Side chain swaps in a nanobody against the ribonuclease P protein

The target was the protein component of ribonuclease P from Bacillota, part of the enzyme that trims the 5′ ends of precursor transfer RNAs. The modelled binding site lay across several beta strands and their neighbouring helices and loops, a surface mixing hydrophobic, polar and positively charged side chains.

Target sequence: MQFKNGIGLKKNQDFKNVYSKGKSHANRLLVIYVLKNKLATNRVGFSVSKKVGNSVVRNRVRRLMRESFRLNCCNICSGYDIIFISRVAAKDADYASIEKAMKSLFKKAAIEIGRSKSDAKPSKQAAH

Starting nanobody sequence: EVQLLESGGGLVQPGGSLRLSCAASGFKIDDYAMSWVRQAPGKGPEWVSGILAFYETAYYADSVKGRFTISRDNSKNTLYLQMNSLRAEDTAVYYCARFKGFSPFFFFDYRGQGTLVTVSS

Computed backbone of the complex, before any changes:
């Protein structure tokens, strides 16, 4: 349940704020929207267009995105409101494809914990 | 070549309805955020409604909420604006616009020629 502290976006206004003020990136399977928040945690939402398929297909795709985020959210910076949208090509995707697509979007959005200098000791040559 | 062609405008009485169409070519309409912008005679442009790329979530100016509905039909590559309960202040030239980003709130890069809507007794 560690994912619970990166709680889901729930309010319509929070979704609207992310869509209207956030930055976005896409690849073949997914779209990401990212907006910095004022919280200590991330909040995440998952949207699947009706164009992806029927309710069974959409629920499967949503679960794959949710699981991918749950298993990989420790690799991203805190303090963001995040929305993922599945594209139509995701209707037939397996977990591995969704995970690869999601990780690629973490990089594009520049929200990965990438050996932050604030987490590391100062460089040896920076001692002087 | 990117083209946007609006149609469906005309003269309508207050309380009436119209549906505007914007036929797109040169790109897939689902891949871009799209909006409707209107300009009344002698006034600056006003954002009316927008729809996200890749998704059906839409937004409206307060002045049209509950009366107007934006939608698109990807099979016809066409954006629509259903306008109900029309008022005299809705009189304007209506343009559809394509945005570079995936949200209809930043920079648009193409706009059509417009279609005139006149709401008058």
């Amino acid at each position: 349940m560690q994912f619970k502290n990166g709680i889901g976006l729930k309010k319509n206004q929070d979704f609207k704020n992310v869509y209207s003020k956030g930055k976005s990136h896409a690849n073949r399977l997914l779209v990401i929207y990212v907006l910095k928040n004022k919280l200590a945690t991330n909040r995440v939402g998952f949207s699947v267009s009706k164009k992806v398929g029927n309710s069974v297909v959409r629920n499967r795709v949503r679960r794959l995105m949710r699981e991918s985020f749950r298993l990989n959210c420790c690799n991203i910076c805190s303090g963001y409101d995040i929305i993922f949208i599945s594209r139509v090509a995701a209707k037939d995707a397996d977990y591995a494809s969704i995970e690869k697509a999601m990780k690629s979007l973490f990089k594009k959005a520049a929200i990965e914990i990438g050996r932050s200098k604030s987490d590391a000791k100062p460089s040896k040559q920076a001692a002087h | 070549e990117v083209q946007l062609l609006e149609s469906g405008g005309g003269l309508v009485q207050p309380g009436g309805s119209l549906r505007l169409s914007c036929a797109a070519s040169g790109f897939k309409i689902d891949d871009y955020a799209m909006s409707w912008v209107r300009q009344a005679p002698g006034k600056g442009p006003e954002w009316v409604s927008g729809i996200l790329a890749f998704y059906e979530t839409a937004y409206y100016a307060d002045s049209v909420k509950g009366r107007f509905t934006i939608s698109r039909d990807n099979s016809k590559n066409t954006l629509y604006l259903q306008m109900n309960s029309l008022r005299a202040e809705d009189t304007a030239v209506y343009y559809c616009a394509r945005f570079k980003g995936f949200s209809p709130f930043f920079f648009f890069d193409y706009r059509g020629q417009g279609t005139l809507v006149t709401v008058s007794s």

All structures and binding effects described here came from computer prediction, not from laboratory measurement. Each candidate made one swap in the incumbent, the best design up to that point. Residues are numbered sequentially along each chain, not by an antibody scheme.

Introducing serine 103 to asparagine into the binder's CDR3 loop lowered its predicted affinity for the target. Neither the starting design nor this candidate could be placed reliably on the target, so no contact explained the difference. Ser103 stayed.

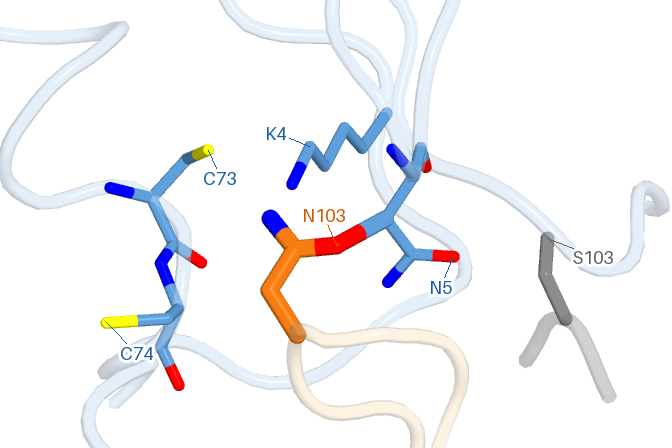
Serine 103 to asparagine, with the old binder laid onto the new pose, the old side chain in gray, the new one in orange and target Lys4, Asn5, Cys73 and Cys74 in blue. Only one of the repeated predictions is pictured each time, with dashes for its possible hydrogen bonds; the text counts only contacts that most of the models share.

After tyrosine 59 to glycine in CDR2, the binder was predicted to hold the target more loosely than the incumbent did. The swap removed an aromatic ring, but with both poses uncertain, the loss could not be traced to the interface.

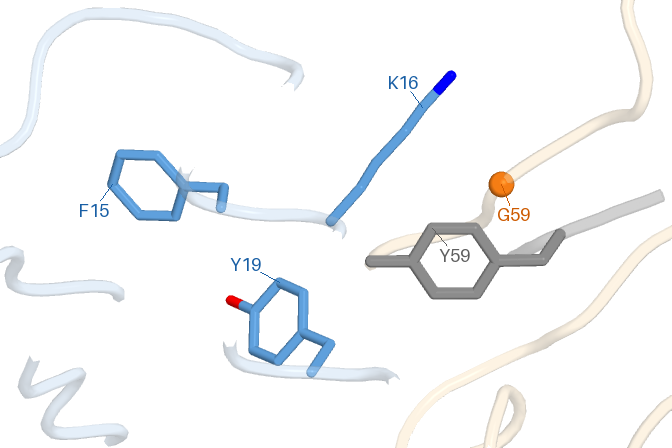
Tyrosine 59 to glycine, shown with target Phe15, Lys16 and Tyr19.

Following phenylalanine 99 to histidine in CDR3, the target was expected to be bound better than by the incumbent. The model now settled on a pose, although the more polar His99 made no consistent contact with the target. Its effect may have been indirect, perhaps through the shape of the loop. This candidate became the incumbent.

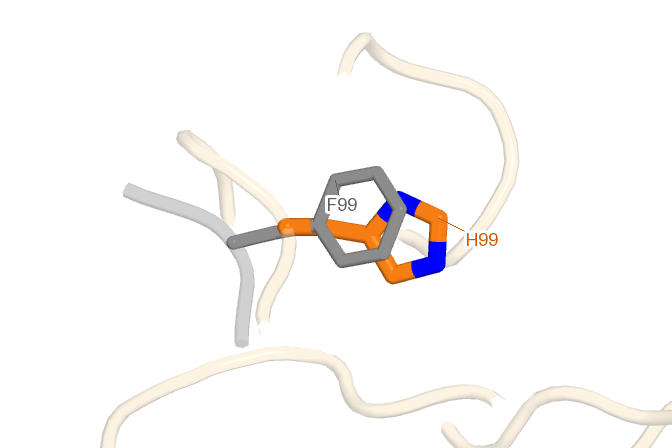
Phenylalanine 99 to histidine, with no target residue near enough to be drawn.

For phenylalanine 54 to aspartate in CDR2, the prediction was sharply reduced binding. The binder's Phe54 had rested against target Val31 and Arg87, and with aspartate there the pose became uncertain again. An acid might seem a natural partner for arginine, but this spot probably needed a broad nonpolar face to cover the valine and lie along the arginine side chain. Phe54 was kept.

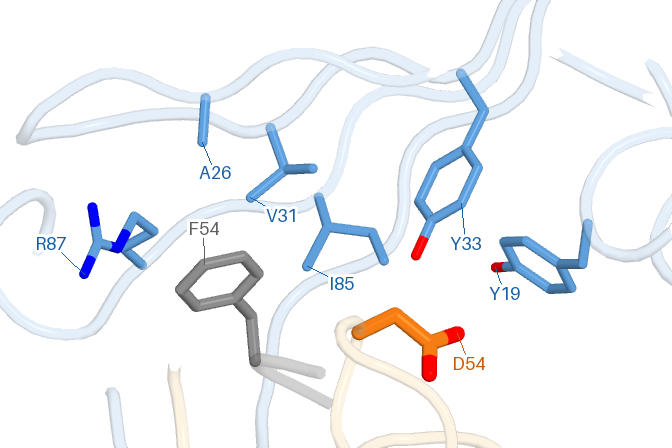
Phenylalanine 54 to aspartate, with the variant laid onto the earlier design's pose near target Val31, Tyr33, Ile85 and Arg87.

Modelled binding under tyrosine 55 to isoleucine, also in CDR2, was improved. Both side chains packed against target Ser47, Val48, Ser49 and Ile85, so the contacts alone did not account for the gain. The compact, branched isoleucine may simply have fitted that surface more comfortably than a long ring tipped with a hydroxyl. Ile55 joined His99 in the incumbent.

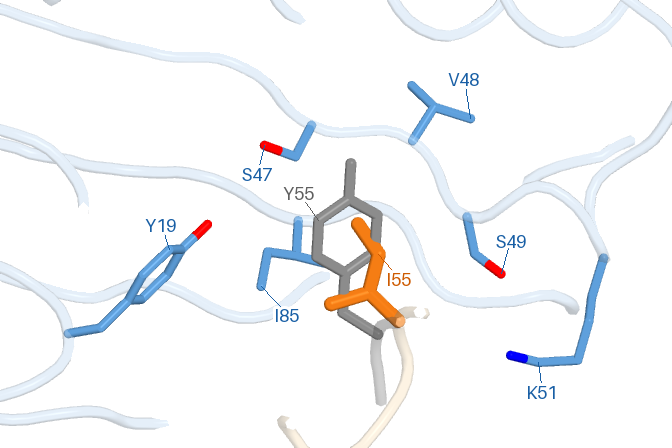
Tyrosine 55 to isoleucine, shown with target Ser47, Val48, Ser49 and Ile85.

Introducing phenylalanine 106 to glycine into CDR3 greatly raised the predicted affinity. The binder's Phe106 had only grazed target Tyr19, Ser20 and Gly22, and the glycine made no lasting contact at all. Removing a bulky ring that contributed little, or giving the backbone more freedom, may have let the neighbouring residues sit better. Gly106 was carried forward with His99 and Ile55.

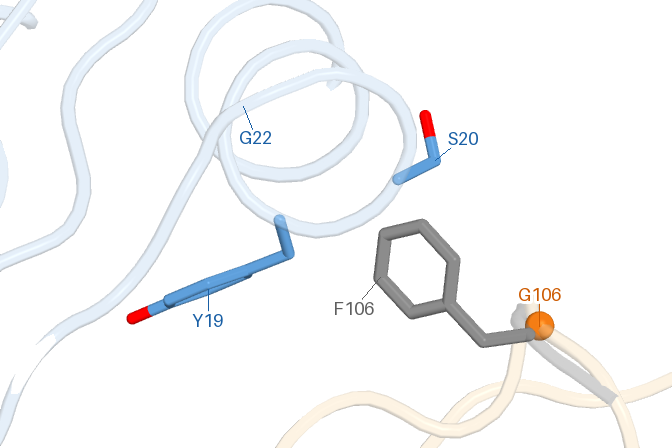
Phenylalanine 106 to glycine, shown with target Tyr19, Ser20 and Gly22.

After phenylalanine 105 to valine, one position along CDR3, the modelled binder held on far more loosely than the incumbent. Its Phe105 had lain across Lys16, Tyr19 and Ser20 on a target helix, whereas valine reached only Ser20. The binder's Ser103 also stopped packing against target Tyr19, though it gained a hydrogen bond to target Tyr33. Valine was hydrophobic but apparently too short to cover the helix, and it was not kept.

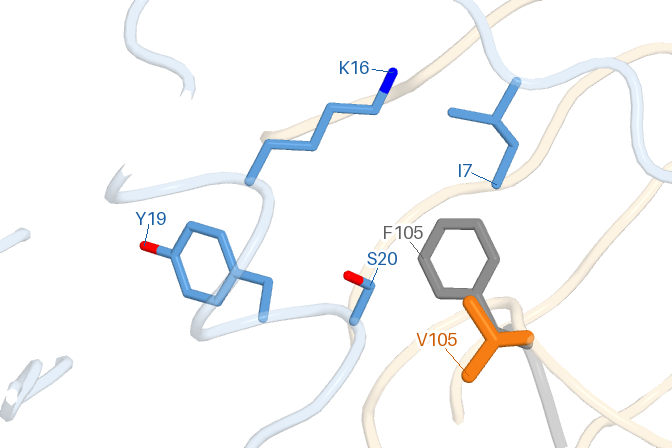
Phenylalanine 105 to valine, shown with target Ile7, Lys16, Tyr19 and Ser20.

Following phenylalanine 105 to asparagine, the target was predicted to be bound far worse than by the incumbent. Asn105 formed a hydrogen bond to the backbone of target Ser20 in place of the ring's broad packing. Nearby, binder Ser103 again traded its packing on target Tyr19 for a hydrogen bond to Tyr33, binder Thr57 came against Tyr19, and binder Ile55 lost touch with target Val48. The new polar contacts seemed a poor substitute for an aromatic surface, and Phe105 remained.

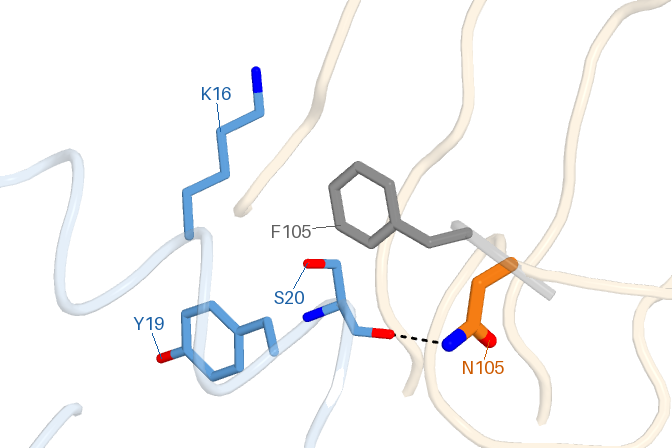
Phenylalanine 105 to asparagine, shown with target Lys16, Tyr19 and Ser20.

For glutamate 56 to tyrosine in CDR2, the computed call was much weaker binding. The binder's Glu56 had packed against target Ser49 and Lys50, hydrogen bonded to Ser49 and the backbone of Lys50, and formed a salt bridge with Lys51. Of these, the uncharged tyrosine kept only the packing on Lys50, and binder Ile55 slipped off target Val48. Binder Phe54 gained a backbone hydrogen bond to Ser49, and binder Arg72 no longer sat near the like charge of Lys51, but these changes evidently did not compensate.

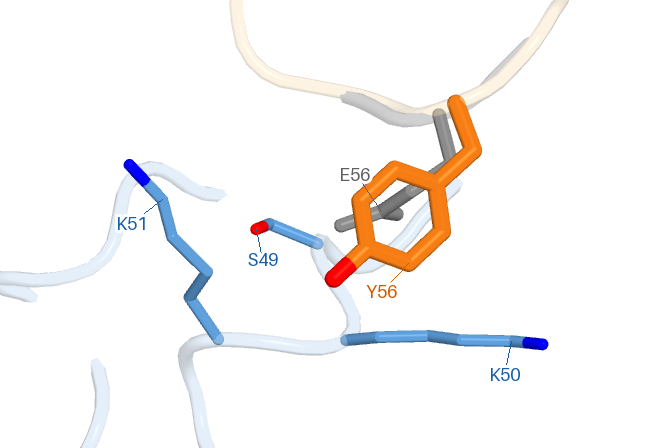
Glutamate 56 to tyrosine, shown with target Ser49, Lys50 and Lys51.

Predicted binding under glutamate 56 to aspartate was impaired. The shorter acid preserved the salt bridge with target Lys51 but gave up the contacts with Ser49 and Lys50, and the bridge between binder Asp31 and target Arg87 also disappeared. The setback was milder than with tyrosine, which suggested that charge supplied part of glutamate's value and reach supplied more. The incumbent kept Glu56.

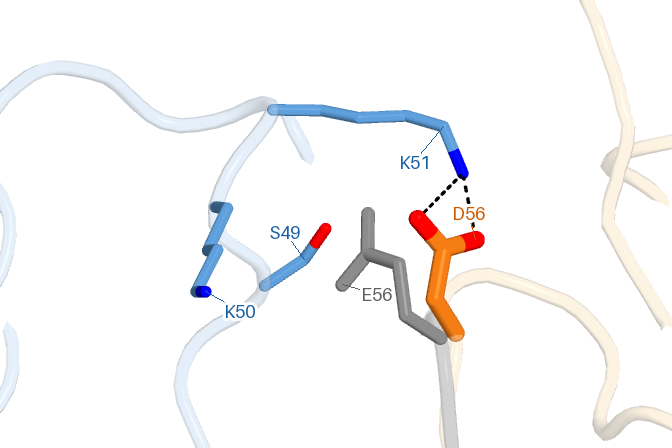
Glutamate 56 to aspartate, shown with target Ser49, Lys50 and Lys51.

Introducing tyrosine 59 to isoleucine into CDR2 steeply lowered the expected affinity. Isoleucine still touched target Lys16 and Tyr19, as tyrosine had, but binder Phe105 lost Lys16 and binder Asp31 lost its salt bridge to target Arg87. Replacing a flat ring with a branched side chain may have shifted how the whole binder sat.

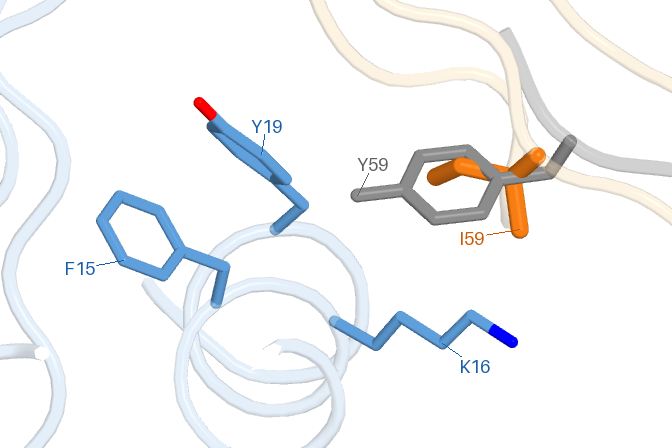
Tyrosine 59 to isoleucine, shown with target Phe15, Lys16 and Tyr19.

After tyrosine 59 to histidine, the binder's predicted grip was much looser than the incumbent's. The smaller, more polar ring stayed against target Lys16 but no longer met Tyr19. Binder Ser103 also lost its packing on that tyrosine, and the bridge from binder Asp31 to target Arg87 broke. A ring alone did not appear to be enough.

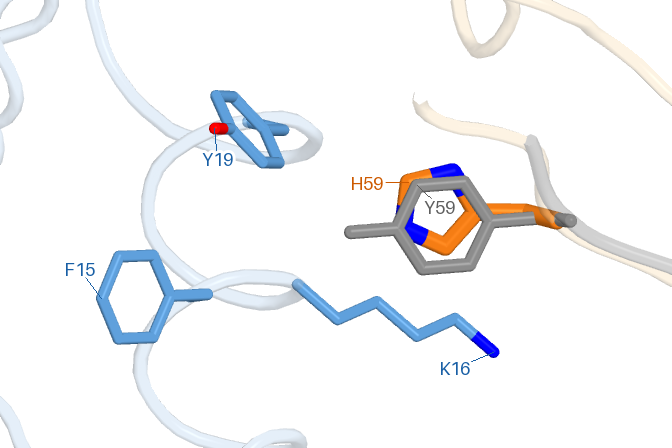
Tyrosine 59 to histidine, shown with target Phe15, Lys16 and Tyr19.

Following tyrosine 59 to methionine, the target was expected to be bound far less well than by the incumbent. Methionine did the reverse of histidine, keeping target Tyr19 and letting go of Lys16. Binder Phe102 picked up packing against target Ser24 and Tyr33, while binder Ser103 ceased to pack against Tyr19. A slim, flexible chain probably could not stand in for tyrosine's rigid face.

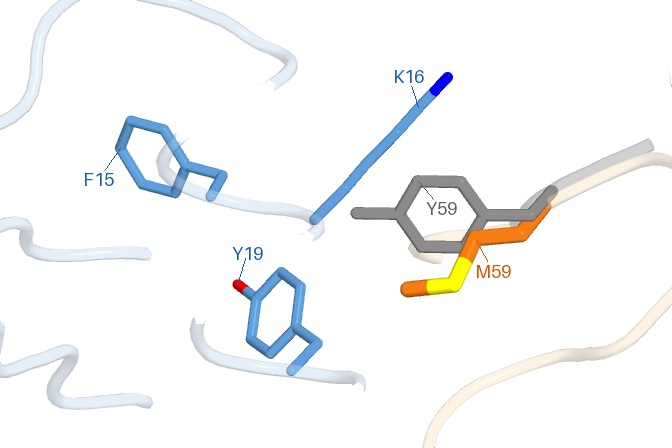
Tyrosine 59 to methionine, shown with target Phe15, Lys16 and Tyr19.

For tyrosine 59 to tryptophan, the prediction was reduced binding. Tryptophan spanned target Lys16 and Tyr19 with a broad aromatic surface, which may be why it cost less than isoleucine, histidine or methionine. Binder Ser103 still lost its packing on Tyr19, perhaps because of the extra bulk, and Tyr59 stayed in place.

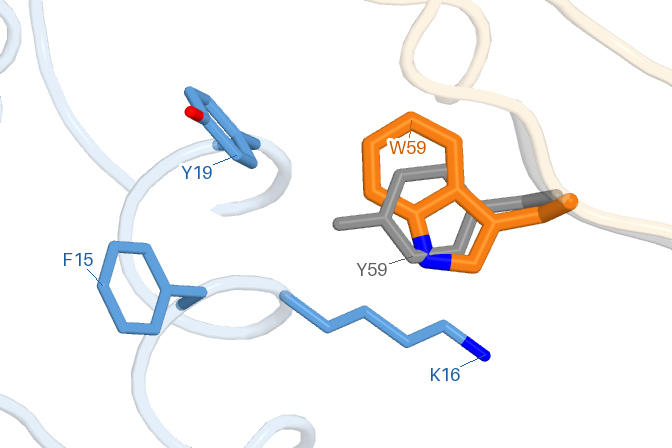
Tyrosine 59 to tryptophan, shown with target Phe15, Lys16 and Tyr19.

Computed binding under serine 103 to arginine in CDR3 was severely impaired. Serine had nestled against target Tyr19 and hydrogen bonded to its backbone. Arginine bonded to the backbones of Tyr19, Ser20 and Gly22 and leaned on Ser20 instead. Around target Lys51, binder Asn74 made contact and Arg72 moved away, but Asp30 lost its salt bridge. Binder Phe105 also came off target Lys16. The long side chain seemed to win its hydrogen bonds by unsettling the wider interface, and Ser103 was retained.

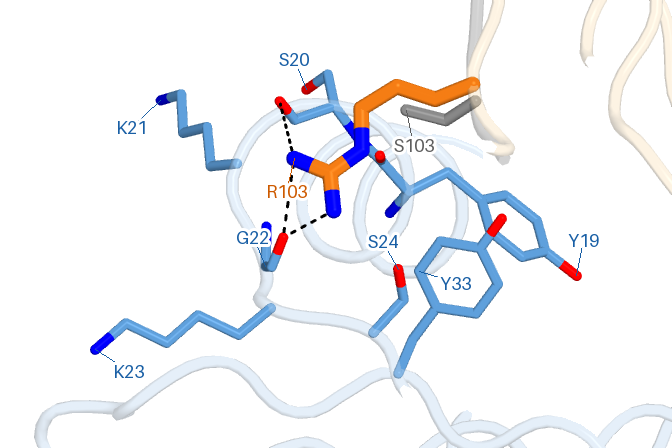
Serine 103 to arginine, shown with target Tyr19, Ser20, Gly22 and Tyr33.

The best design overall combined phenylalanine 99 to histidine, tyrosine 55 to isoleucine and phenylalanine 106 to glycine. It was predicted to bind far better than the start, and its interface was modelled with confidence.

Final nanobody sequence: EVQLLESGGGLVQPGGSLRLSCAASGFKIDDYAMSWVRQAPGKGPEWVSGILAFIETAYYADSVKGRFTISRDNSKNTLYLQMNSLRAEDTAVYYCARHKGFSPFGFFDYRGQGTLVTVSS

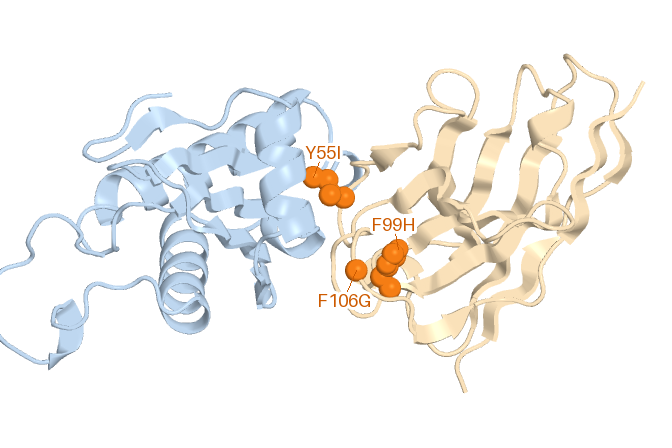
The whole final complex, with the target in pale blue, the binder in pale orange and the positions that differ from the start as orange spheres.

Against this target, the predictions favored a largely hydrophobic centre with acids at its edges. The binder's aromatic Tyr59 and Phe105 covered target Lys16 and Tyr19 on the helix, with binder Leu52 and a small, hydrogen bonding Ser103 also against Tyr19. Over the strands and adjoining loops, binder Phe54 met target Val31 and Arg87, binder Phe102 met Ala26 and Val31, and the branched Ile55 fitted against target Ser47 to Ser49 and Ile85. The binder's Asp30 and Glu56 paired with target Lys51, and its Asp31 with target Arg87. Position 56 did best with both the charge and the length of glutamate.

Away from direct contact, the predictions preferred histidine at binder position 99 and glycine at 106 to phenylalanine. They argued against giving up the rings at 54 and 105, replacing the tyrosine at 59, shortening or neutralising the acid at 56, and enlarging the serine at 103, even when a swap brought new hydrogen bonds.